# Substitutions in a nanobody against alpha-1-acid glycoprotein

Target, alpha-1-acid glycoprotein: MALPWALAVLSLLPLLDAQDLECANTKPVPITNATLERLSGKWFYIASVFRHPKYYQSAKEIQAAFFYLTPNIMENVILLREYTTMDDQCIYNSSYLGVQRENGTLSKYEGGTQHFAYLLFTKDPKTYMFSFYPEDELNRGLVFYADKQEVTQEQLREFYEALKCMGLQGMEILYTDGKKDLCGPLEKQHEEERKKENKSSQVDT

Starting nanobody, numbered sequentially: QLQLVESGGGLVQAGGSMRLSCAASRNIQYLRIGWHRQAPGKQRELVAKIVGTKLTLADSVKGRFTISRDNTKNTVYLQMNSLKVEDTAVYYCAAFIGASIDLYWGQGTQVTVSS

The predicted pose of the binder on its target:
Amino acid sequence: MALPWALAVLSLLPLLDAQDLECANTKPVPITNATLERLSGKWFYIASVFRHPKYYQSAKEIQAAFFYLTPNIMENVILLREYTTMDDQCIYNSSYLGVQRENGTLSKYEGGTQHFAYLLFTKDPKTYMFSFYPEDELNRGLVFYADKQEVTQEQLREFYEALKCMGLQGMEILYTDGKKDLCGPLEKQHEEERKKENKSSQVDT
Amino acid sequence: QLQLVESGGGLVQAGGSMRLSCAASRNIQYLRIGWHRQAPGKQRELVAKIVGTKLTLADSVKGRFTISRDNTKNTVYLQMNSLKVEDTAVYYCAAFIGASIDLYWGQGTQVTVSS
């Protein structure tokens, strides 16, 4: 008779487990000017997980990738310059990401449709993640980025924890290999071209 | 915004040849572009792709089809020789852009191979 209240109290304890508290950092937060400044620079595509086979097959073809983010804080856009190695060839593209500050999202217009990713930070300022389609169990994915190709186990631990929180634990993790990069020469060519453009602009002023 | 427009499809006799064109709205030099096809009641399948100087062809079309690119016209071509009835399909041009993993698709062009 007096036993039922004690069992009810104990049965509620599992609802407060530490895993739920640890998953708070997989929720988007508003994007600020400081956030955008933190994103400025060169980043490497390190690892990814995608639930849907379509996205998994496309991501599996990425051998190596790096990119530059150049935020325009006043316009709420980020210039994205991507250098991707696929099929033993360098692929390059330049595009803009839209910034939805209050939603904590970045967006890209492709194929007549807006695509959104949640920007997730780690405690390490040298890494961050994009969470794709998190409310869509069939299509969700997570991509891990770092300021260097080689990452520590501690940095990877935050990615593994996020995968667990998103229900992606146990799925195959696709890693890139920086030794396969073939975009270095094109990157250097583009850097020289920007130097020439800057000198011409300075002469005009 | 990348736009892809296919042309060149139609009716052709078995054993014949046909060339499909895919015109892009911007420079394609550093893009991965290819052709897919979908026969009635079948899933869409890769036929050929070009990435930089590398050409890839599906086993079912090797020796019969070739893919090429003209960067000055922003156009990719699929040359189809020794056509078979089983090559009958809607042919779609598609591109991958960067590490973003969605495909840009054209509207497709019908190829019908008659015996």

All structures, and every verdict on whether binding rose, fell or held steady, were computed rather than measured.

## R32→T

The first candidate carried R32→T in CDR1, and computed binding fell sharply. Arginine had formed salt bridges with target E61 and D87 and rested against M86. The threonine variant could not be placed reliably on the target, leaving the cause unclear. The starting nanobody remained the working design.

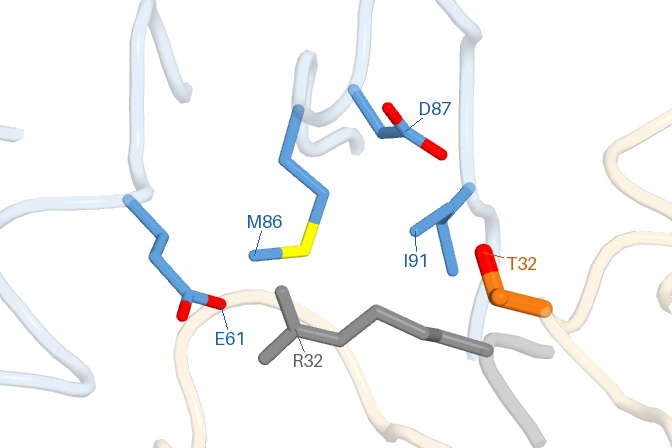
R32→T near target E61, M86 and D87, with the old side chain gray, the new one orange and target residues blue. Here and below, any dashes link polar atoms that lie close in one sampled model; the text goes by what most predictions agree on, which may be fewer bonds.

## I101→L

In CDR3, I101→L gave a large predicted gain. Leucine kept isoleucine's contacts with target F50, Y55 and S58 and added A59, although this model lacked the backbone hydrogen bond to S58. Moving the side-chain branch outward may have improved the fit against this partly aromatic patch. L101 joined the working design.

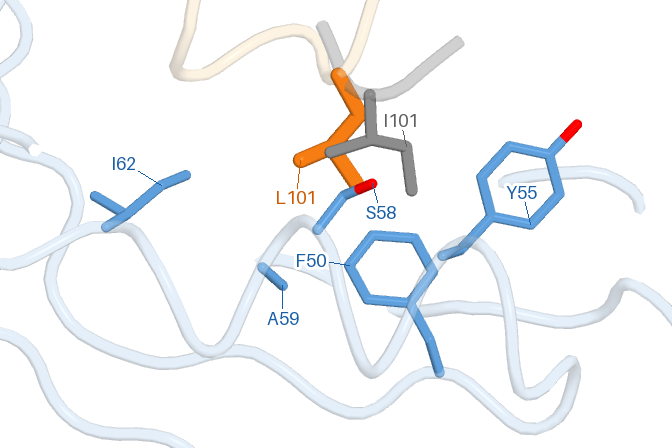
I101→L among target F50, Y55, S58 and A59.

## Y30→V and V51→I

Pairing Y30→V in CDR1 with V51→I in CDR2 was expected to reduce affinity greatly. Binder Y30 had touched target Y92 and L186, bonding backbone to backbone with Y92, while binder V51 lay against target D87, Q89 and I91. No dependable pose emerged, and neither substitution could be blamed alone. Both were dropped.

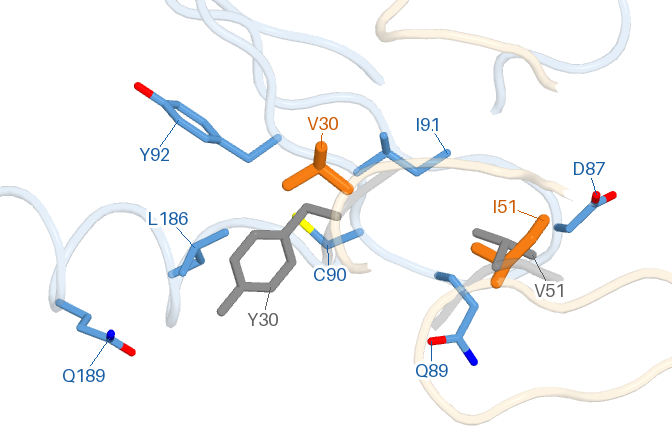
Y30→V and V51→I with target D87, Q89, I91, Y92 and L186.

## R26→L

Computed binding went down with R26→L in CDR1. Arginine had donated a hydrogen bond to target N93, whereas leucine, whose side chain cannot, found no lasting partner. That missing polar contact probably explained the decline, and R26 stayed.

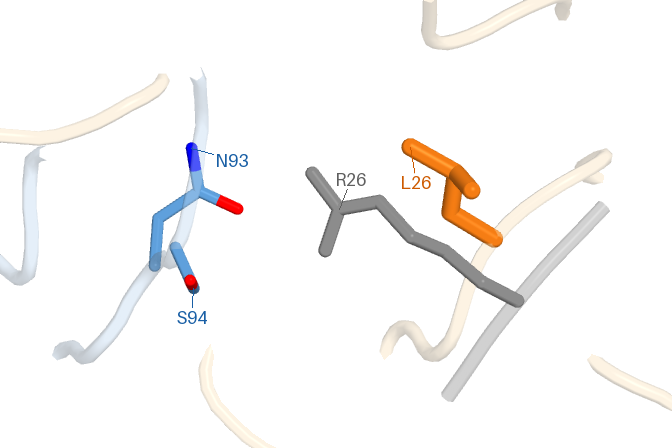
R26→L beside target N93 and S94.

## R32→A

The CDR1 substitution R32→A was expected to enhance affinity and was carried forward. Alanine gave up the salt bridges to target E61 and D87 but kept M86 and reached I91. Target I91 also regained contact with binder Y30 and lost it with binder V51. The charge was evidently dispensable. Perhaps a methyl group suited this nonpolar spot better than branched, polar threonine, though threonine had been tried before L101 was present.

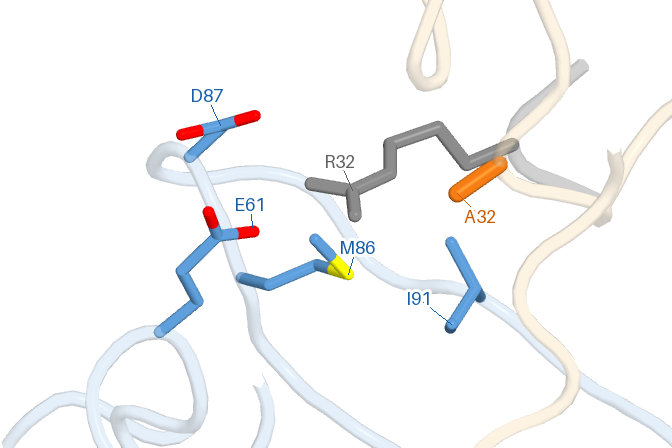
R32→A with target E61, M86, D87 and I91.

## K49→Q

A large predicted loss followed K49→Q in CDR2. Lysine had paired with target E61 and D87, but neutral glutamine made no stable contact. With binder R32 gone, K49 probably supplied the main countercharge for this acidic patch. A new salt bridge from binder K54 to target D87 did not compensate, so K49 was retained.

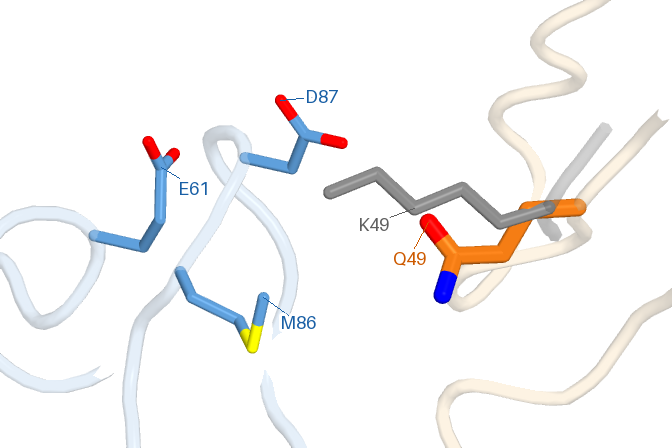
K49→Q near target E61, M86 and D87.

## F96→Y

F96→Y in CDR3 lowered computed binding. Phenylalanine had lain against target S58, M86 and I91. Tyrosine lost I91, and binder A32 parted from target M86, suggesting that the added hydroxyl disturbed a closely fitted nonpolar cluster. The candidate was set aside.

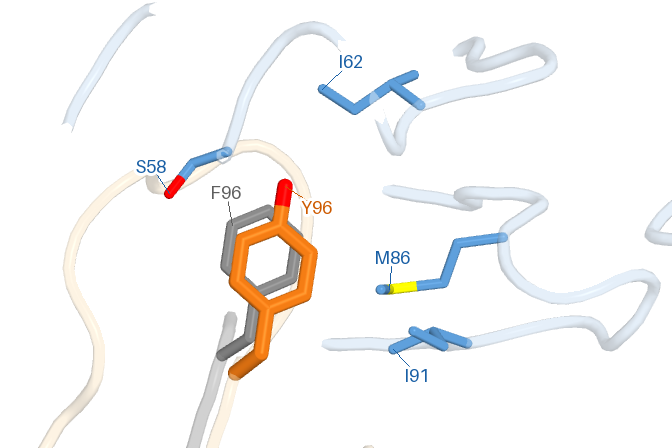
F96→Y with target S58, I62, M86 and I91.

## F96→W

At the same position, F96→W was expected to reduce affinity. Tryptophan still met target S58 and M86 but missed I91. Its larger ring apparently fitted this surface less well, and the working design kept phenylalanine.

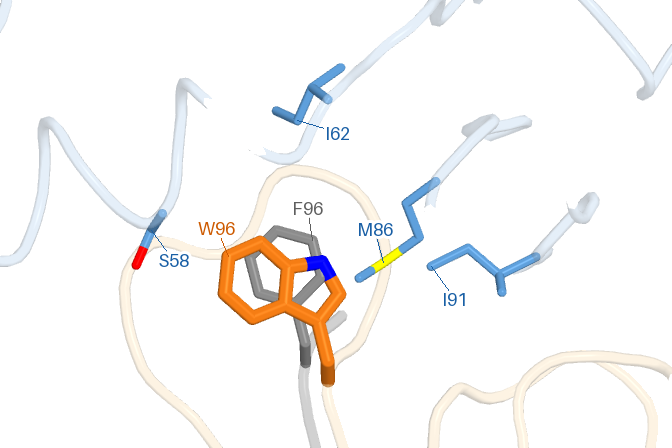
F96→W among target S58, I62, M86 and I91.

## L101→K

With L101→K in CDR3, computed binding dropped steeply. Lysine kept target F50 and Y55 but left S58 and A59 for F132 and Y133, and binder A99 lost its backbone hydrogen bond to target E82. Placing a charge among aromatic rings without an acidic partner was probably costly. Leucine stayed.

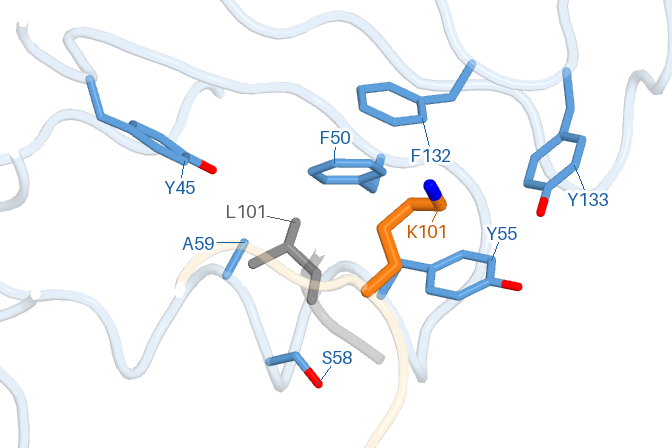
L101→K with target F50, Y55, S58, A59, F132 and Y133.

## I97→T

I97→T in CDR3 produced a predicted gain and entered the working design. Both side chains touched target N93, which now also met binder L31. A smaller, more polar residue may have been a better neighbour for asparagine, although no new hydrogen bond appeared.

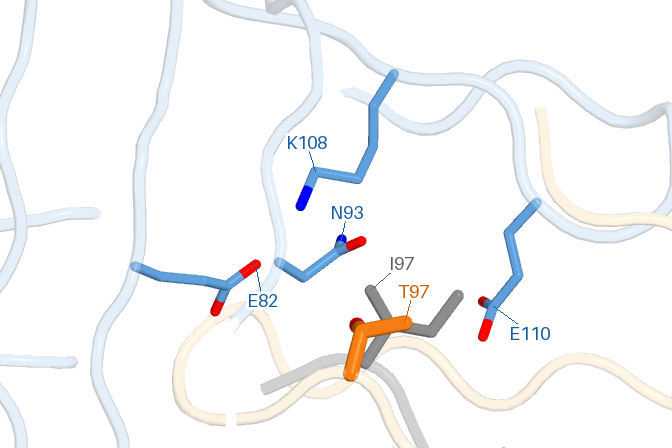
I97→T near target E82, N93, K108 and E110.

## F96→L

The candidate bearing F96→L in CDR3 showed a predicted loss. Phenylalanine contacted target S58 and M86 in the working design; leucine reached only M86, which in turn lost contact with binder A32. Since larger and smaller replacements had all fared worse, phenylalanine's size and flat shape seemed to matter, and it was kept.

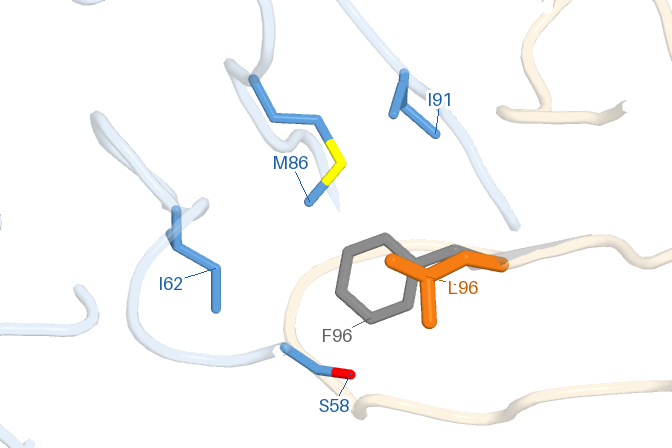
F96→L beside target S58, I62, M86 and I91.

## D102→E

D102→E in CDR3 left computed binding essentially unchanged. Either acid formed a salt bridge with target K108. Aspartate sat near target E110 and glutamate near target E82, so one repulsion may simply have replaced another. D102 remained.

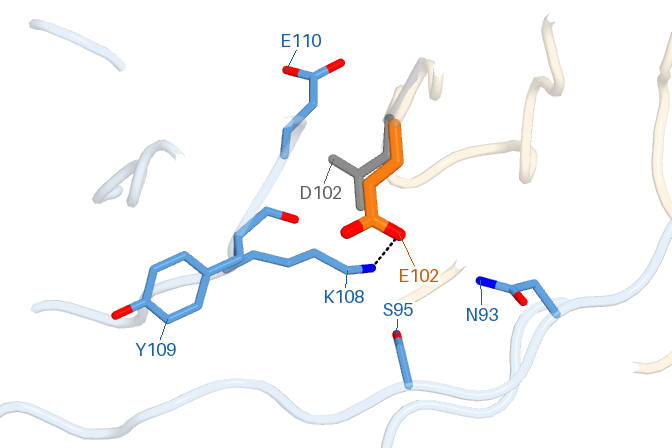
D102→E with target K108, Y109 and E110.

## K54→D

Predicted affinity declined with K54→D in CDR2. Aspartate preserved lysine's contacts with target D87 and Q89 but brought a negative charge close to D87. Repulsion was the likely cause, and the substitution was discarded.

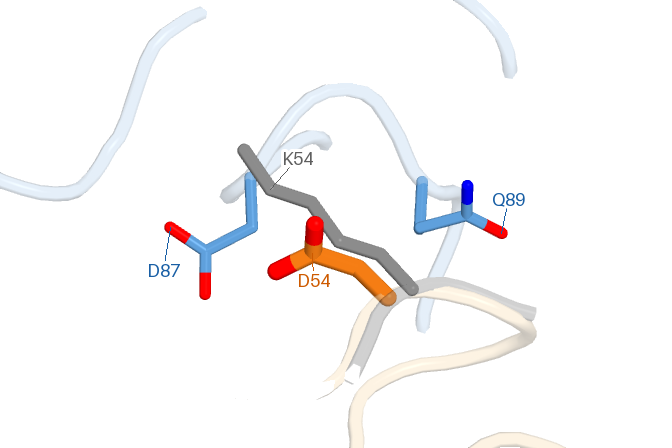
K54→D beside target D87 and Q89.

## K54→S

K54→S, at the same site, made little difference to predicted affinity. Serine touched target Q89 but no longer D87. This suggested that avoiding a negative charge mattered more here than supplying a positive one. The working design retained K54.

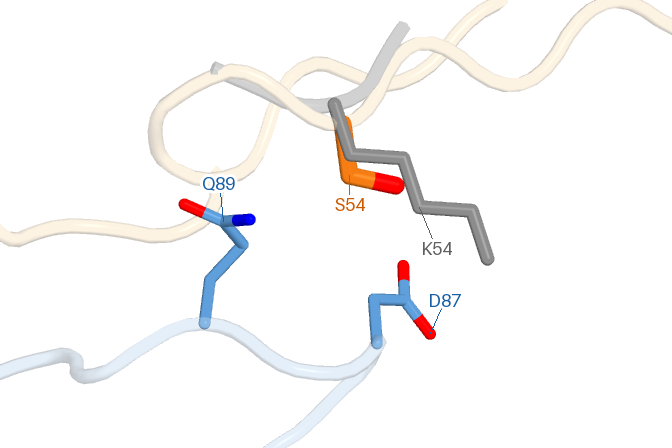
K54→S near target D87 and Q89.

## S100→H

Computed binding went down for S100→H in CDR3. Serine had hydrogen-bonded to target E82 and K108, with a further backbone bond to E82. Histidine reached target F67, L80 and F130 but kept only the side-chain bond to E82, while binder L101 lost target S58. The added bulk apparently did not repay the disrupted polar network, so S100 stayed.

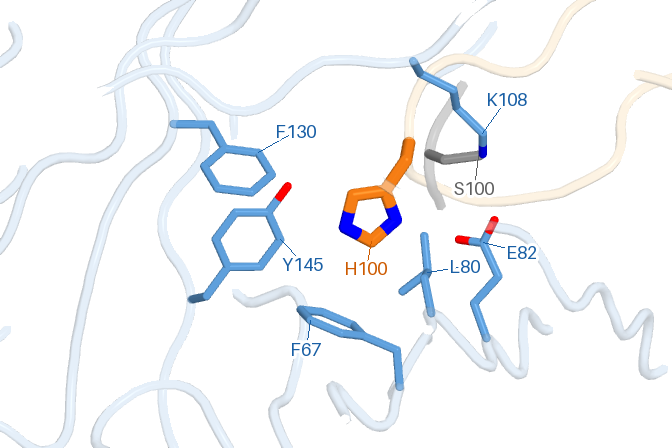
S100→H among target F67, L80, E82, K108 and F130.

## G52→Y and K54→T

Together, G52→Y and K54→T in CDR2 brought a predicted loss. Tyrosine leaned on target Q89, which glycine had only grazed, and threonine exchanged lysine's contacts with target D87 and Q89 for a hydrogen bond to Q89. Binder T53 lost its backbone bond to that glutamine, a possible cause that could not be assigned to either substitution. Neither was kept.

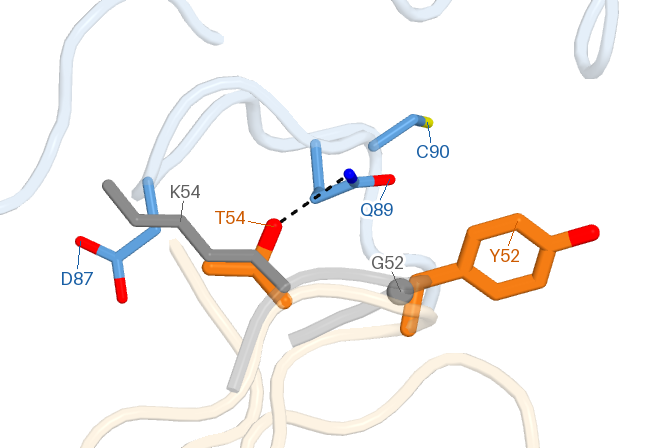
G52→Y and K54→T with target D87, Q89 and C90.

## I33→V and L103→W

Combining I33→V in CDR1 with L103→W in CDR3 raised computed binding, and both were adopted. Tryptophan kept the backbone hydrogen bond to target E110 and added a side-chain bond to target S58, which leucine could not make. Neither residue at binder position 33 engaged the target consistently. The contacts pointed to tryptophan, but its contribution was not isolated.

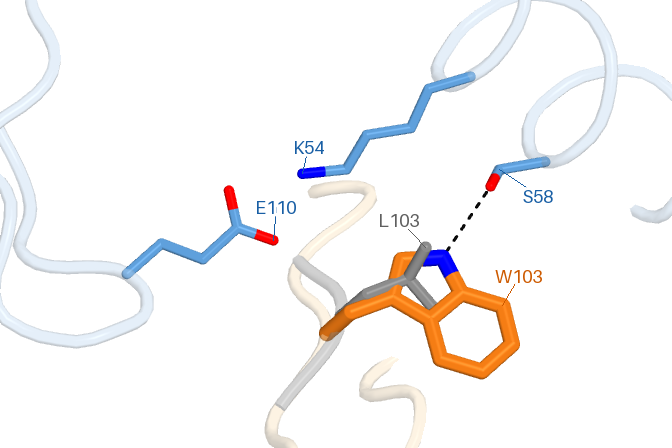
L103→W near the target's K54, S58 and E110.

## G98→L and A99→Y

The CDR3 pair G98→L and A99→Y was expected to reduce affinity substantially. Glycine had only brushed the target, and alanine had touched target Y45 while its backbone bonded to E82 and T84. Leucine now met target Y45, I62, A65 and E82, and tyrosine reached target residues including L80, H115 and F130. However, the pose shifted, backbone bonds from binder position 99 to target T84 and binder S100 to target E82 disappeared, and binder F96 and T97 lost contacts. The combined bulk probably displaced the loop, and the pair was rejected.

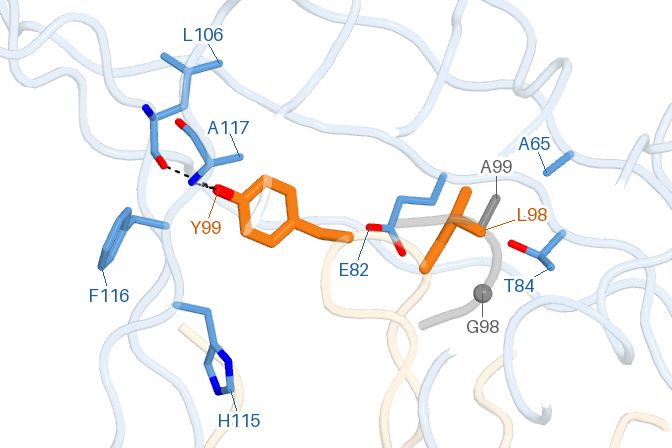
G98→L and A99→Y near target A65, E82, T84, H115 and A117, with the old binder laid onto the new pose.

## The final design

The best design combined R32→A, I33→V, I97→T, I101→L and L103→W. It showed a large predicted gain over the start, with a confidently modelled interface.

Final nanobody: QLQLVESGGGLVQAGGSMRLSCAASRNIQYLAVGWHRQAPGKQRELVAKIVGTKLTLADSVKGRFTISRDNTKNTVYLQMNSLKVEDTAVYYCAAFTGASLDWYWGQGTQVTVSS

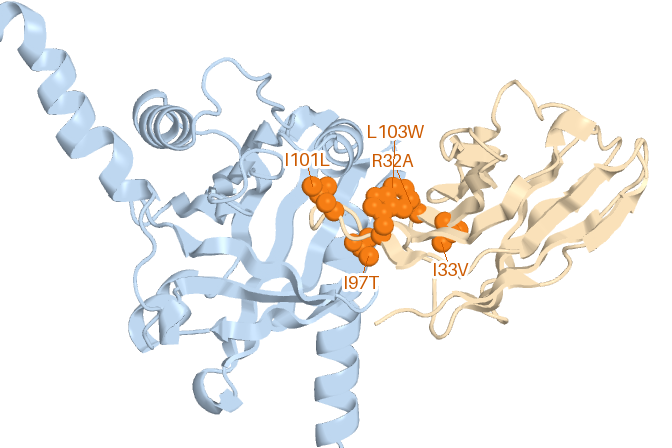
The final complex, with the target pale blue, the binder pale orange and side chains that differ from the start as orange spheres.

## What this target wants from a binder

The predictions favored closely fitted nonpolar side chains: leucine at binder position 101 against target F50, S58 and A59, and phenylalanine at 96 and alanine at 32 beside target M86. They also favored a compact binder G98, A99 and S100 stretch, whose backbone bonded to target E82, T84 and K108.

Among polar contacts, the models preferred binder K49 opposite target D87, and binder R26 and T97 beside target N93. Either acid at binder position 102 could pair with target K108. Binder W103, bonded to target S58, was favored in combination with binder V33. Binder Y30 and T53 supplied backbone bonds to target Y92 and Q89, respectively.

On the binder, the predictions argued against lysine at 101, an acid at 54, threonine at 32, removing the charge at 49, and extra bulk across 98 to 100. Candidates that touched more of the target still lost computed affinity when they gave up existing hydrogen bonds to that bulk.